Researcher: Which surface of the target does the nanobody cover? The target comes from an AAA family ATPase of Enterobacterales.

Target sequence: YAGVGKTTQFRAVMTAVNMLPESERPRVVGLGPTHRAVGEMRSAGVDAQTLASFLHDTQLLQRSGETPNFSNTLFLLDESSMVGNTDMARAYALI

Starting nanobody: QVQLVESGGGLVQAGGSLRLSCAASGITVSDYVMGWYRQAPGKERELVAGISSQVGITYYADSVKGRFTISRDNAKNTVYLQMNSLKPEDTAVYYCAAEDSRDYGVTYWGQGTQVTVSS

Structure prediction before any mutation:
């Protein structure tokens, strides 16, 4: 029983996003704590990676102290993080 | 052997466009942080644009935001840099790089492609 609702929820989010006109459609990025959680997001059509690898990549790209622009990006976090139009400030504030 | 082969450089007038390609072999581009760097005469090599592993989050230097676009085609194992609205200060040798953040400090470099923007 456990976990059945999460994959269905991720599919519903992707369906809703894909129904938006392309000009209004955010980039959807999934972040999960484990490779298993990431695999479940990917099975639902979510472009995903572990939070740890995401933070490592981001730190490498920010060597000059500049931050990436995450405008128009919807982050899906496997700890029931909410859907929203989120810039890097929300990703930066992840703790 | 890891090999990164850049192409698409050349001479272009200010305001023009070029598309650079970086064809990779010996690695899978989606497993690496891929970047385009440039080096103008007398200057240090600087990161121009990058794309993270897997989901592919993009990063741009302030000097190129809105004009350059990095992208990745995993099926062709190739990374691109679309350069629009080119300025003379964009003149440089452009290098493709692949970095493995898990193996800190491991970087593969291409041979570079010259971009020259005339006024």
């Amino acid at each position: 029983y456990a976990g059945v609702g999460k994959t269905t929820q991720f599919r519903a989010v992707m369906t809703a996003v894909n129904m938006l006109p392309e000009s209004e459609r955010p980039r959807v990025v999934g972040l999960g704590p484990t490779h298993r959680a990431v695999g479940e997001m990917r099975s639902a059509g979510v472009d995903a990676q572990t939070l740890a690898s995401f933070l490592h990549d981001t730190q490498l790209l920010q060597r000059s102290g500049e931050t990436p622009n995450f405008s128009n990006t919807l982050f899906l976090l496997d700890e029931s993080s909410m859907v929203g139009n989120t810039d890097m400030a929300r990703a930066y504030a992840l703790i | 052997q890891v090999q990164l082969v850049e192409s698409g450089g050349g001479l272009v007038q200010a305001g023009g466009s070029l598309r650079l390609s970086c064809a990779a072999s010996g690695i899978t581009v989606s497993d690496y942080v891929m970047g385009w760097y440039r080096q103008a005469p007398g200057k240090e090599r600087e990161l121009v644009a990058g794309i993270s592993s897997q989901v592919g989050i993009t990063y741009y230097a302030d000097s190129v935001k809105g004009r350059f676009t990095i992208s990745r085609d995993n099926a062709k194992n190739t990374v691109y840099l679309q350069m629009n609205s080119l300025k003379p200060e964009d003149t440089a040798v452009y290098y493709c790089a692949a970095e493995d953040s898990r193996d800190y400090g491991v970087t593969y470099w291409g041979q570079g492609t010259q971009v020259t923007v005339s006024s």

Modeller: It covers the target helix bearing Asp57, Leu61 and Arg63, the following loop, and nearby strands around Val29 and Gln49, mostly through CDR2. Numbering runs sequentially along each chain, not by an antibody scheme. All structures and outcomes here are computed, and none is measured.

Researcher: Do the binder substitutions S52M, S53D and E99Q strengthen or weaken the complex?

Modeller: They weaken it greatly in prediction, leaving no reliable pose. Binder Ser52 rests against target Asp57, and binder Ser53 hydrogen bonds to it, so an aspartate there plausibly meets repulsion. Binder Gln99 also cannot keep the salt bridge from Glu99 to target Arg63.

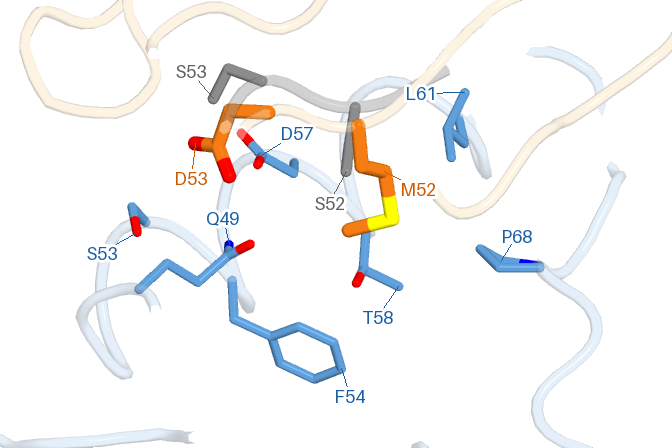
S52M and S53D near target Asp57, with old side chains gray, new ones orange and target residues blue. In every panel, a dashed line is a polar contact in that particular model; a bond that most other predictions lack is treated as absent in the text.

Researcher: Do G50P and E99Y sacrifice binding strength?

Modeller: No, predicted strength improves greatly, and this mutant becomes the baseline. In CDR2, Pro50 packs against target Leu61, which glycine hardly reached. In CDR3, Tyr99 trades the salt bridge for contact with target Leu60, Leu61 and Ser64. The pose shifts, bringing binder Ile57 onto target Val29 and binder Tyr59 onto target Asn69 and Phe70. Covering the leucines probably helps, though the substitutions' effects cannot be separated.

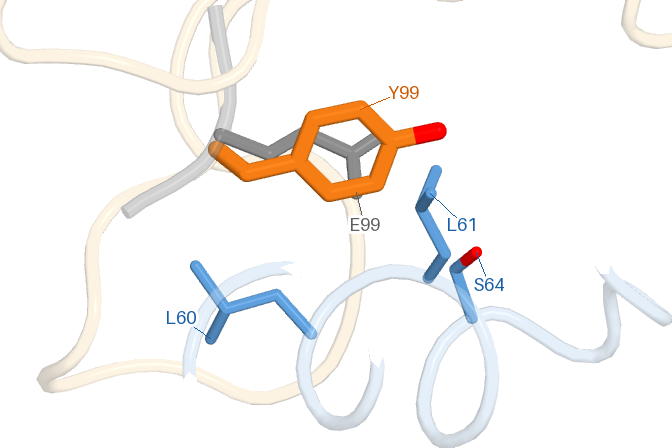
E99Y beside target Leu60, Leu61 and Ser64, with the old binder laid onto the new pose.

Researcher: Is the mutant with Y99E, D100S and G105D better, worse or tied?

Modeller: Far worse in prediction, with no dependable placement. Binder Asp100 and Gly105 only graze the helix, so the likelier cost is putting a charge where Tyr99 covered the target's leucines.

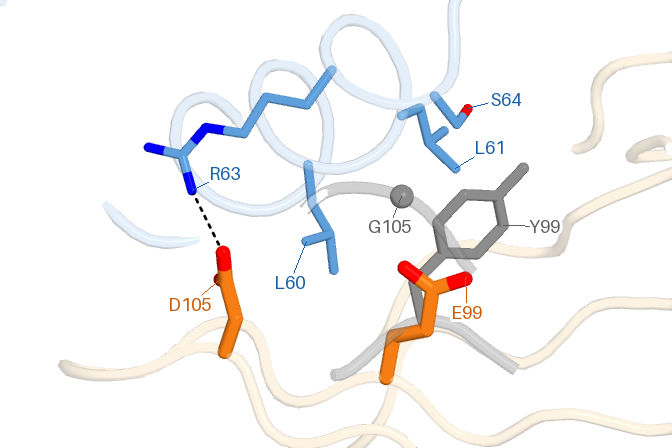
Y99E and G105D near target Leu60, Leu61, Arg63 and Ser64.

Researcher: What do Y59E, S101V and D103N do to the complex?

Modeller: They are predicted to weaken it severely, and its geometry becomes uncertain. Binder Tyr59 lies along target Pro68, Asn69 and Phe70, a largely nonpolar surface that probably suits glutamate poorly. Binder Ser101 and Asp103 make backbone hydrogen bonds with target Arg63, which may also suffer.

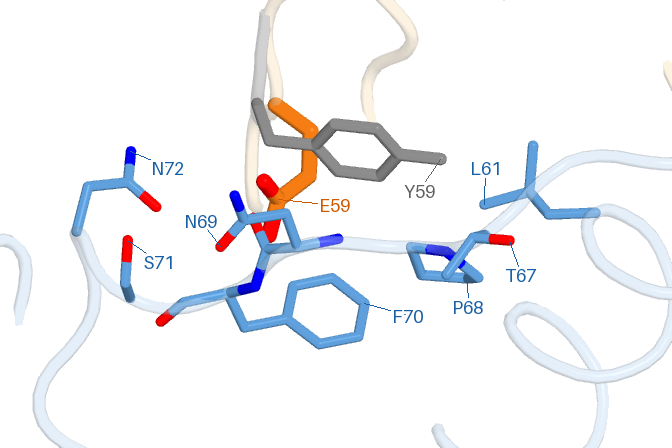
Y59E, laid onto the earlier pose, beside target Pro68, Asn69 and Phe70.

Researcher: Is strength lost with S53T, I57V and D100E?

Modeller: Yes, much predicted strength goes, along with any credible pose. Binder Ile57 nestles among target Val29, Phe54, Phe70 and Phe75, where valine may leave a gap. Threonine's extra methyl might disturb the bonding from binder position 53 to target Asp57.

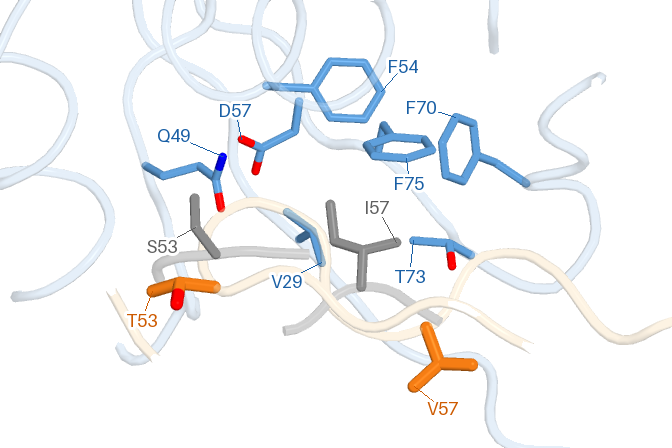
I57V and S53T, laid onto the earlier pose, near target Val29, Phe54, Asp57 and Phe70.

Researcher: How would you tag P50Q with Y59F?

Modeller: Far worse, the predictions say, with no settled pose. Glutamine puts a longer, polar group where binder Pro50 meets target Leu61. Phenylalanine keeps the ring of binder Tyr59, and whether the lost hydroxyl matters is unresolved.

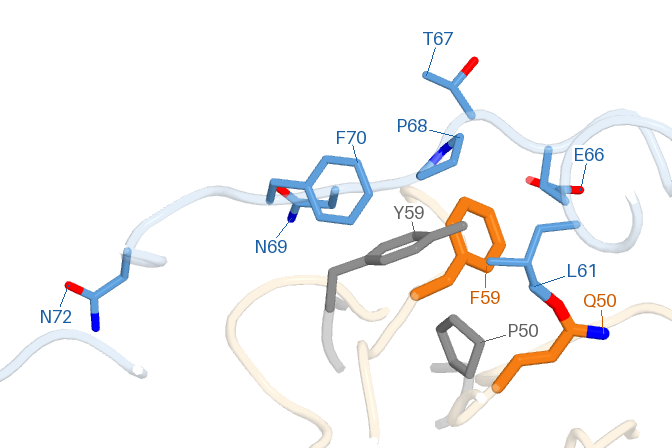
Y59F and P50Q near target Leu61, Pro68 and Phe70.

Researcher: Do S52N, T58L and Y99W tighten or loosen the complex?

Modeller: They are expected to loosen it greatly, and no trustworthy pose emerges. All add bulk at existing contacts: binder Ser52 with target Asp57, Thr58 through a backbone bond with target Asn72, and Tyr99 with the target's leucines. Crowding is one possible cause.

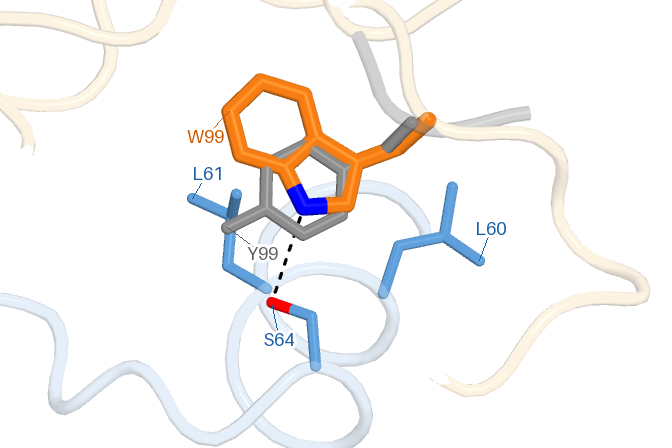
Y99W beside target Leu60, Leu61 and Ser64.

Researcher: Do S52K and T58N cost binding strength?

Modeller: Yes, heavily in prediction, and the binder finds no clear position. Lysine might seem a partner for target Asp57, but may be too long for the space binder Ser52 occupies. Replacing binder Thr58 could also disturb the backbone bond with target Asn72.

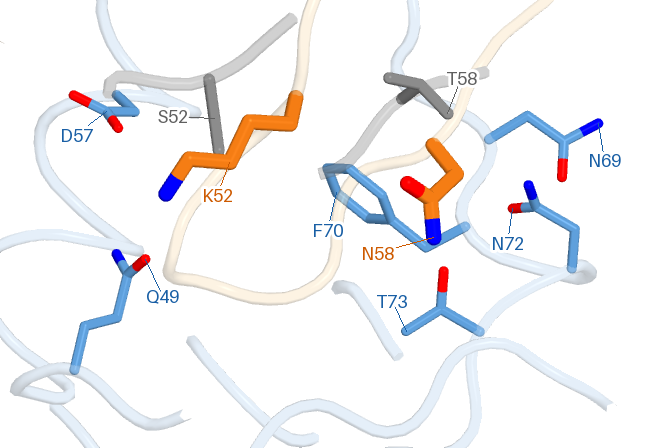
S52K and T58N, laid onto the earlier pose, near target Asp57 and Asn72.

Researcher: Better, worse or tied for S52T, Q54E and Y104P?

Modeller: Predicted better, so all three enter the baseline. Like their predecessors, binder Thr52 touches target Asp57, and binder Glu54 meets target Gln49 and hydrogen bonds to target Ser53. Binder Pro104 makes less contact with target Arg63 than tyrosine did. These contacts do not explain the gain, though proline might stiffen CDR3.

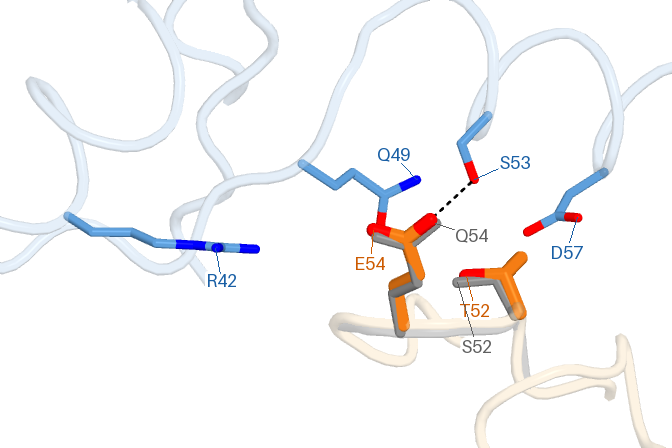
Q54E and S52T near target Arg42, Gln49, Ser53 and Asp57.

Researcher: Do V33M, Y59A and Y99R strengthen or weaken the complex?

Modeller: They weaken it in prediction, and the pose moves. In CDR1, Met33 touches target Leu60 and Leu61, where valine touched Asp57 and Leu61. Binder Ala59 leaves the target's Pro68 to Phe70 stretch for Leu61 and Glu66, while binder Arg99 only brushes target Leu60. Binder Glu54 gains a salt bridge to target Arg42 but nears the like-charged Asp57. The lost aromatic packing probably outweighs that bridge.

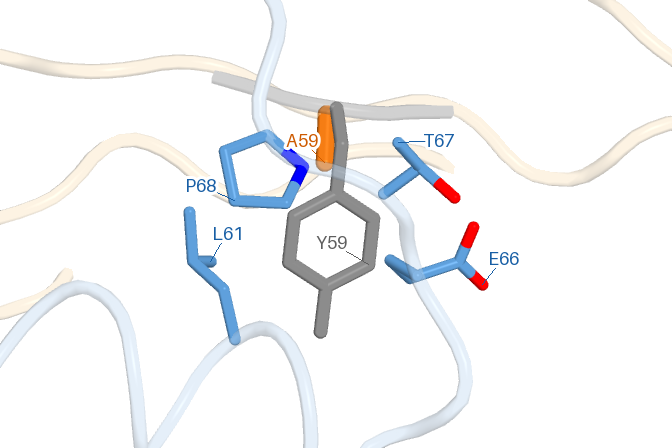
Y59A near target Leu61, Glu66 and Pro68, with the old binder laid onto the new pose.

Researcher: Is strength sacrificed by D100S, V106Y and T107V?

Modeller: No, predicted strength improves, making this the baseline. Binder Ser100 skims target Leu60 as aspartate did, Tyr106 makes no lasting contact, and Val107 just reaches target Ser64. The gain may be indirect: framework Tyr37 now hydrogen bonds to target Glu66, and binder Pro104 settles against target Leu60.

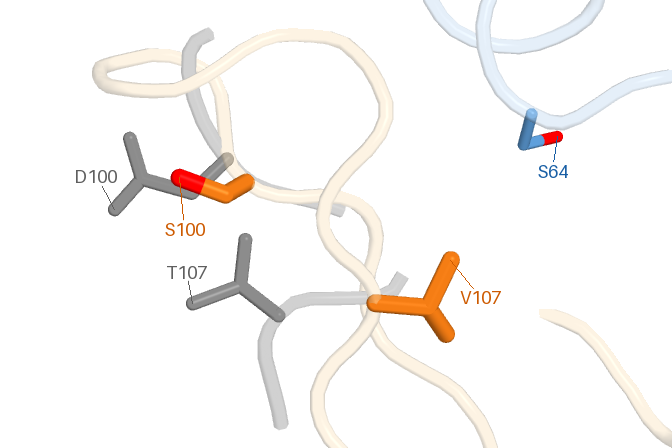
D100S and T107V, shown with target Ser64.

Researcher: Which tag fits V33N, E54H and I57Y?

Modeller: Far worse, as modelled, without a convincing pose. Tyrosine may overfill the hydrophobic pocket holding binder Ile57. Asparagine puts polarity where binder Val33 meets target Leu61, and histidine may lose the bond from binder Glu54 to target Ser53.

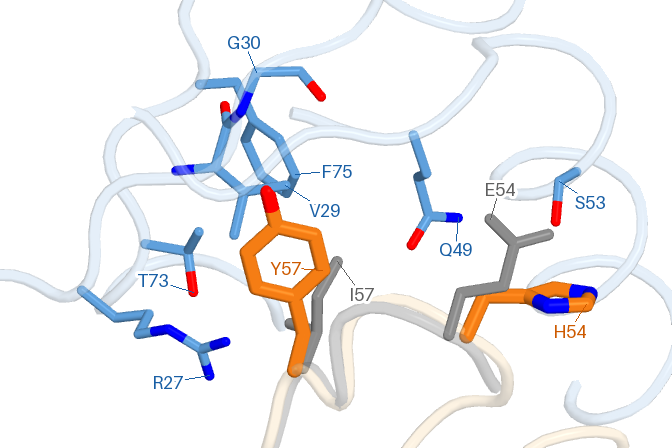
I57Y and E54H, laid onto the earlier pose, near target Val29, Gln49, Ser53 and Phe75.

Researcher: Is the complex stronger or weaker with T52I and Y59N?

Modeller: Much weaker in prediction, with the placement unresolved. Isoleucine brings a larger, greasy group than binder Thr52 against target Asp57, and asparagine removes the binder ring lying on the target's loop. Either could be responsible.

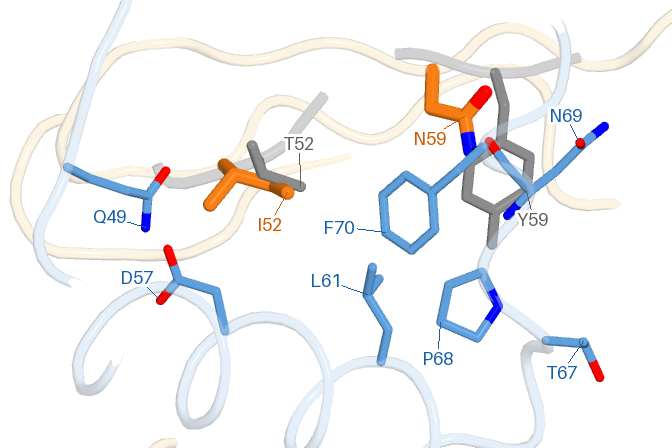
Y59N and T52I near target Asp57, Pro68, Asn69 and Phe70.

Researcher: Do T52K, V55S and S100F give up strength?

Modeller: Yes, the predicted loss is large, and no firm pose remains. Binder Val55 packs against target Val29, Asp47, Ala48 and Gln49, with backbone bonds to Arg27 and Gln49. Serine would probably fill that site less well, while lysine may crowd target Asp57.

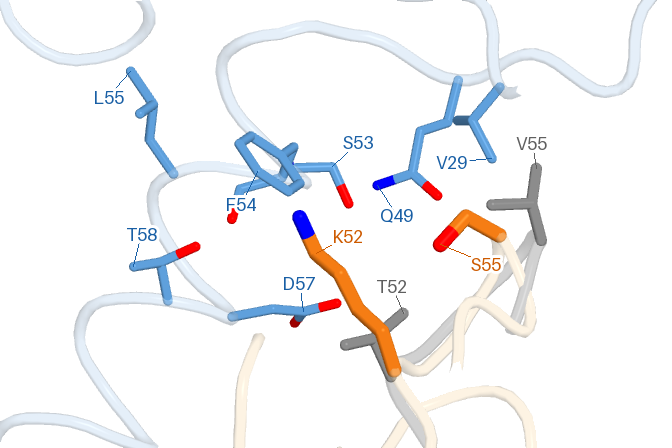
V55S and T52K, laid onto the earlier pose, near target Val29, Gln49 and Asp57.

Researcher: Where does the mutant with V33Y, S53R and Y59E rank?

Modeller: Far below the baseline in prediction, with no reliable arrangement. Large side chains replace binder Val33 and Ser53, both close against target Asp57, and may not fit. Glutamate again displaces the ring of binder Tyr59.

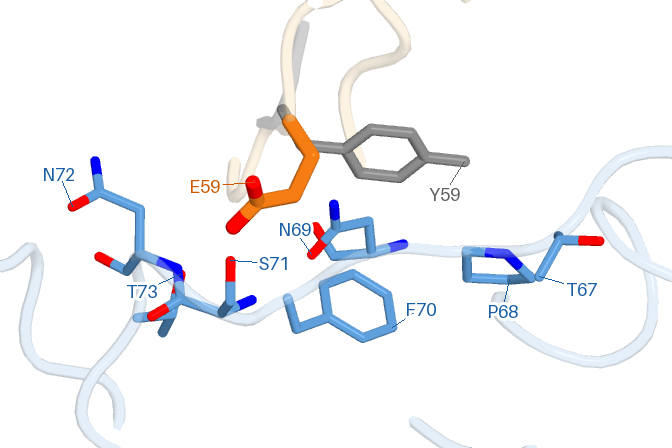
Y59E, laid onto the earlier pose, beside target Pro68, Asn69 and Phe70.

Researcher: Do I57T, Y59G and S101G reinforce or weaken the complex?

Modeller: They weaken it greatly in prediction. Binder Thr57 keeps isoleucine's neighbours but is less hydrophobic, Gly59 scarcely reaches the target's loop, and position 101 stays peripheral. New hydrogen bonds from binder Tyr60 and Asp62 to target Asn69 apparently cannot compensate, and binder Glu54 and Val55 each lose an interaction with target Gln49.

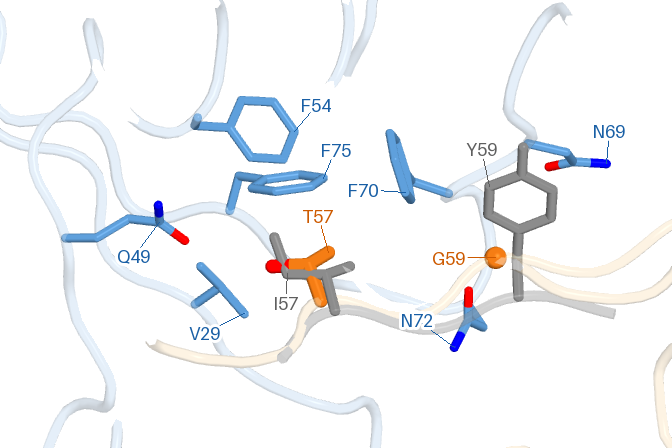
I57T and Y59G near target Val29, Phe54, Asn69, Phe70 and Phe75.

Researcher: Do E54H, Y59S and P104W sacrifice strength?

Modeller: Yes, a great deal of predicted strength. Binder His54 still meets target Gln49 but loses the bond to target Ser53, and binder Ser59 retains only target Pro68. Binder Trp104 stays on target Arg63, exchanging Leu60 for Gln59. The thinner CDR2 contacts are a likely cause.

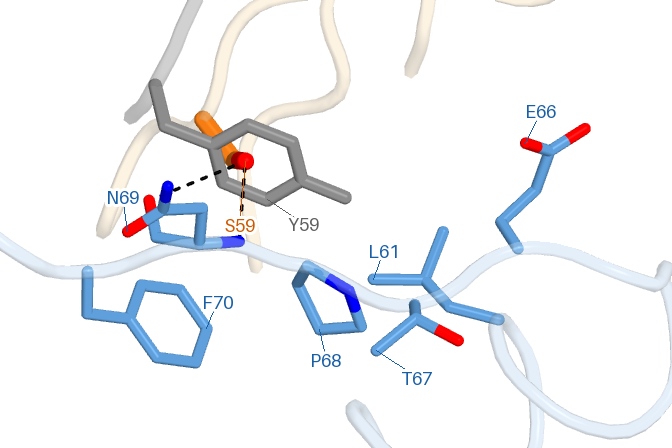
Y59S beside target Pro68, Asn69 and Phe70.

Researcher: Better, worse or tied with P50S, S53K and V55I?

Modeller: Predicted far worse, with no assured pose. Serine offers target Leu61 less nonpolar surface than binder Pro50, lysine may not reproduce the bonding of binder Ser53 to target Asp57, and isoleucine may crowd the site of binder Val55.

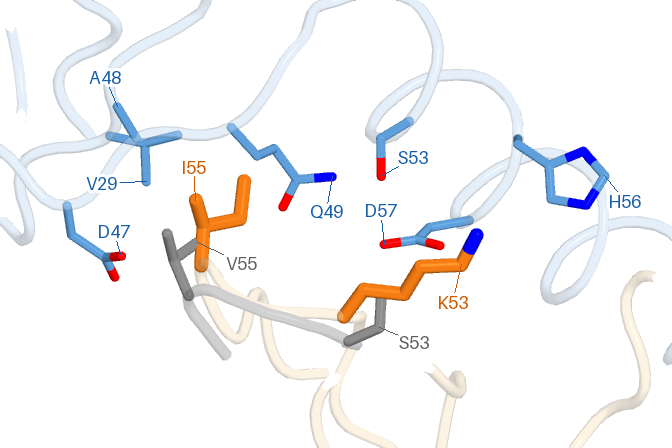
V55I and S53K near target Val29, Gln49 and Asp57.

Researcher: Which design is best overall, and what does this target want?

Modeller: The best carries G50P, S52T, Q54E, E99Y, D100S, Y104P, V106Y and T107V. It is predicted to be far better than the start, with a confidently modelled interface.

Final sequence: QVQLVESGGGLVQAGGSLRLSCAASGITVSDYVMGWYRQAPGKERELVAPITSEVGITYYADSVKGRFTISRDNAKNTVYLQMNSLKPEDTAVYYCAAYSSRDPGYVYWGQGTQVTVSS

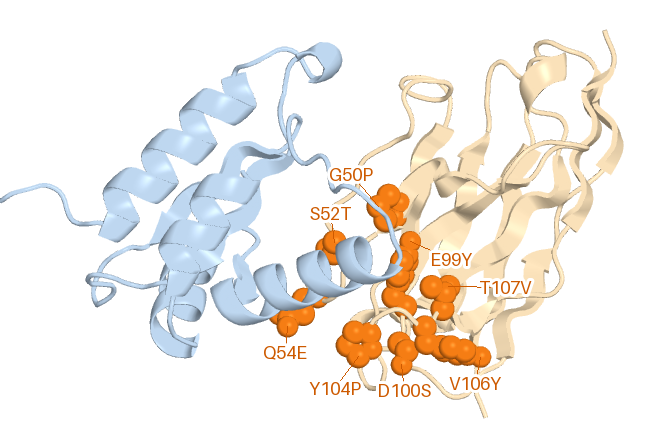
The whole final complex, with the target pale blue, the binder pale orange and side chains that differ from the start as orange spheres.

Modeller: Every mutant combines substitutions, so preferences at single positions are inferences. The predictions favor nonpolar cover for target Leu60 and Leu61, supplied by binder Val33, Pro50, Tyr99 and Pro104. They favor small hydroxyl side chains, binder Thr52 and Ser53, against target Asp57, and binder Glu54 bonding to target Ser53. Binder Val55 and Ile57 suit the hydrophobic surface around target Val29, while binder Tyr59 covers target Pro68 to Phe70.

The predictions argue against long or charged residues at binder positions 52 and 53, resizing Val55 or Ile57, and replacing Tyr59 or Tyr99. Close packing appears to matter more here than added charge pairs.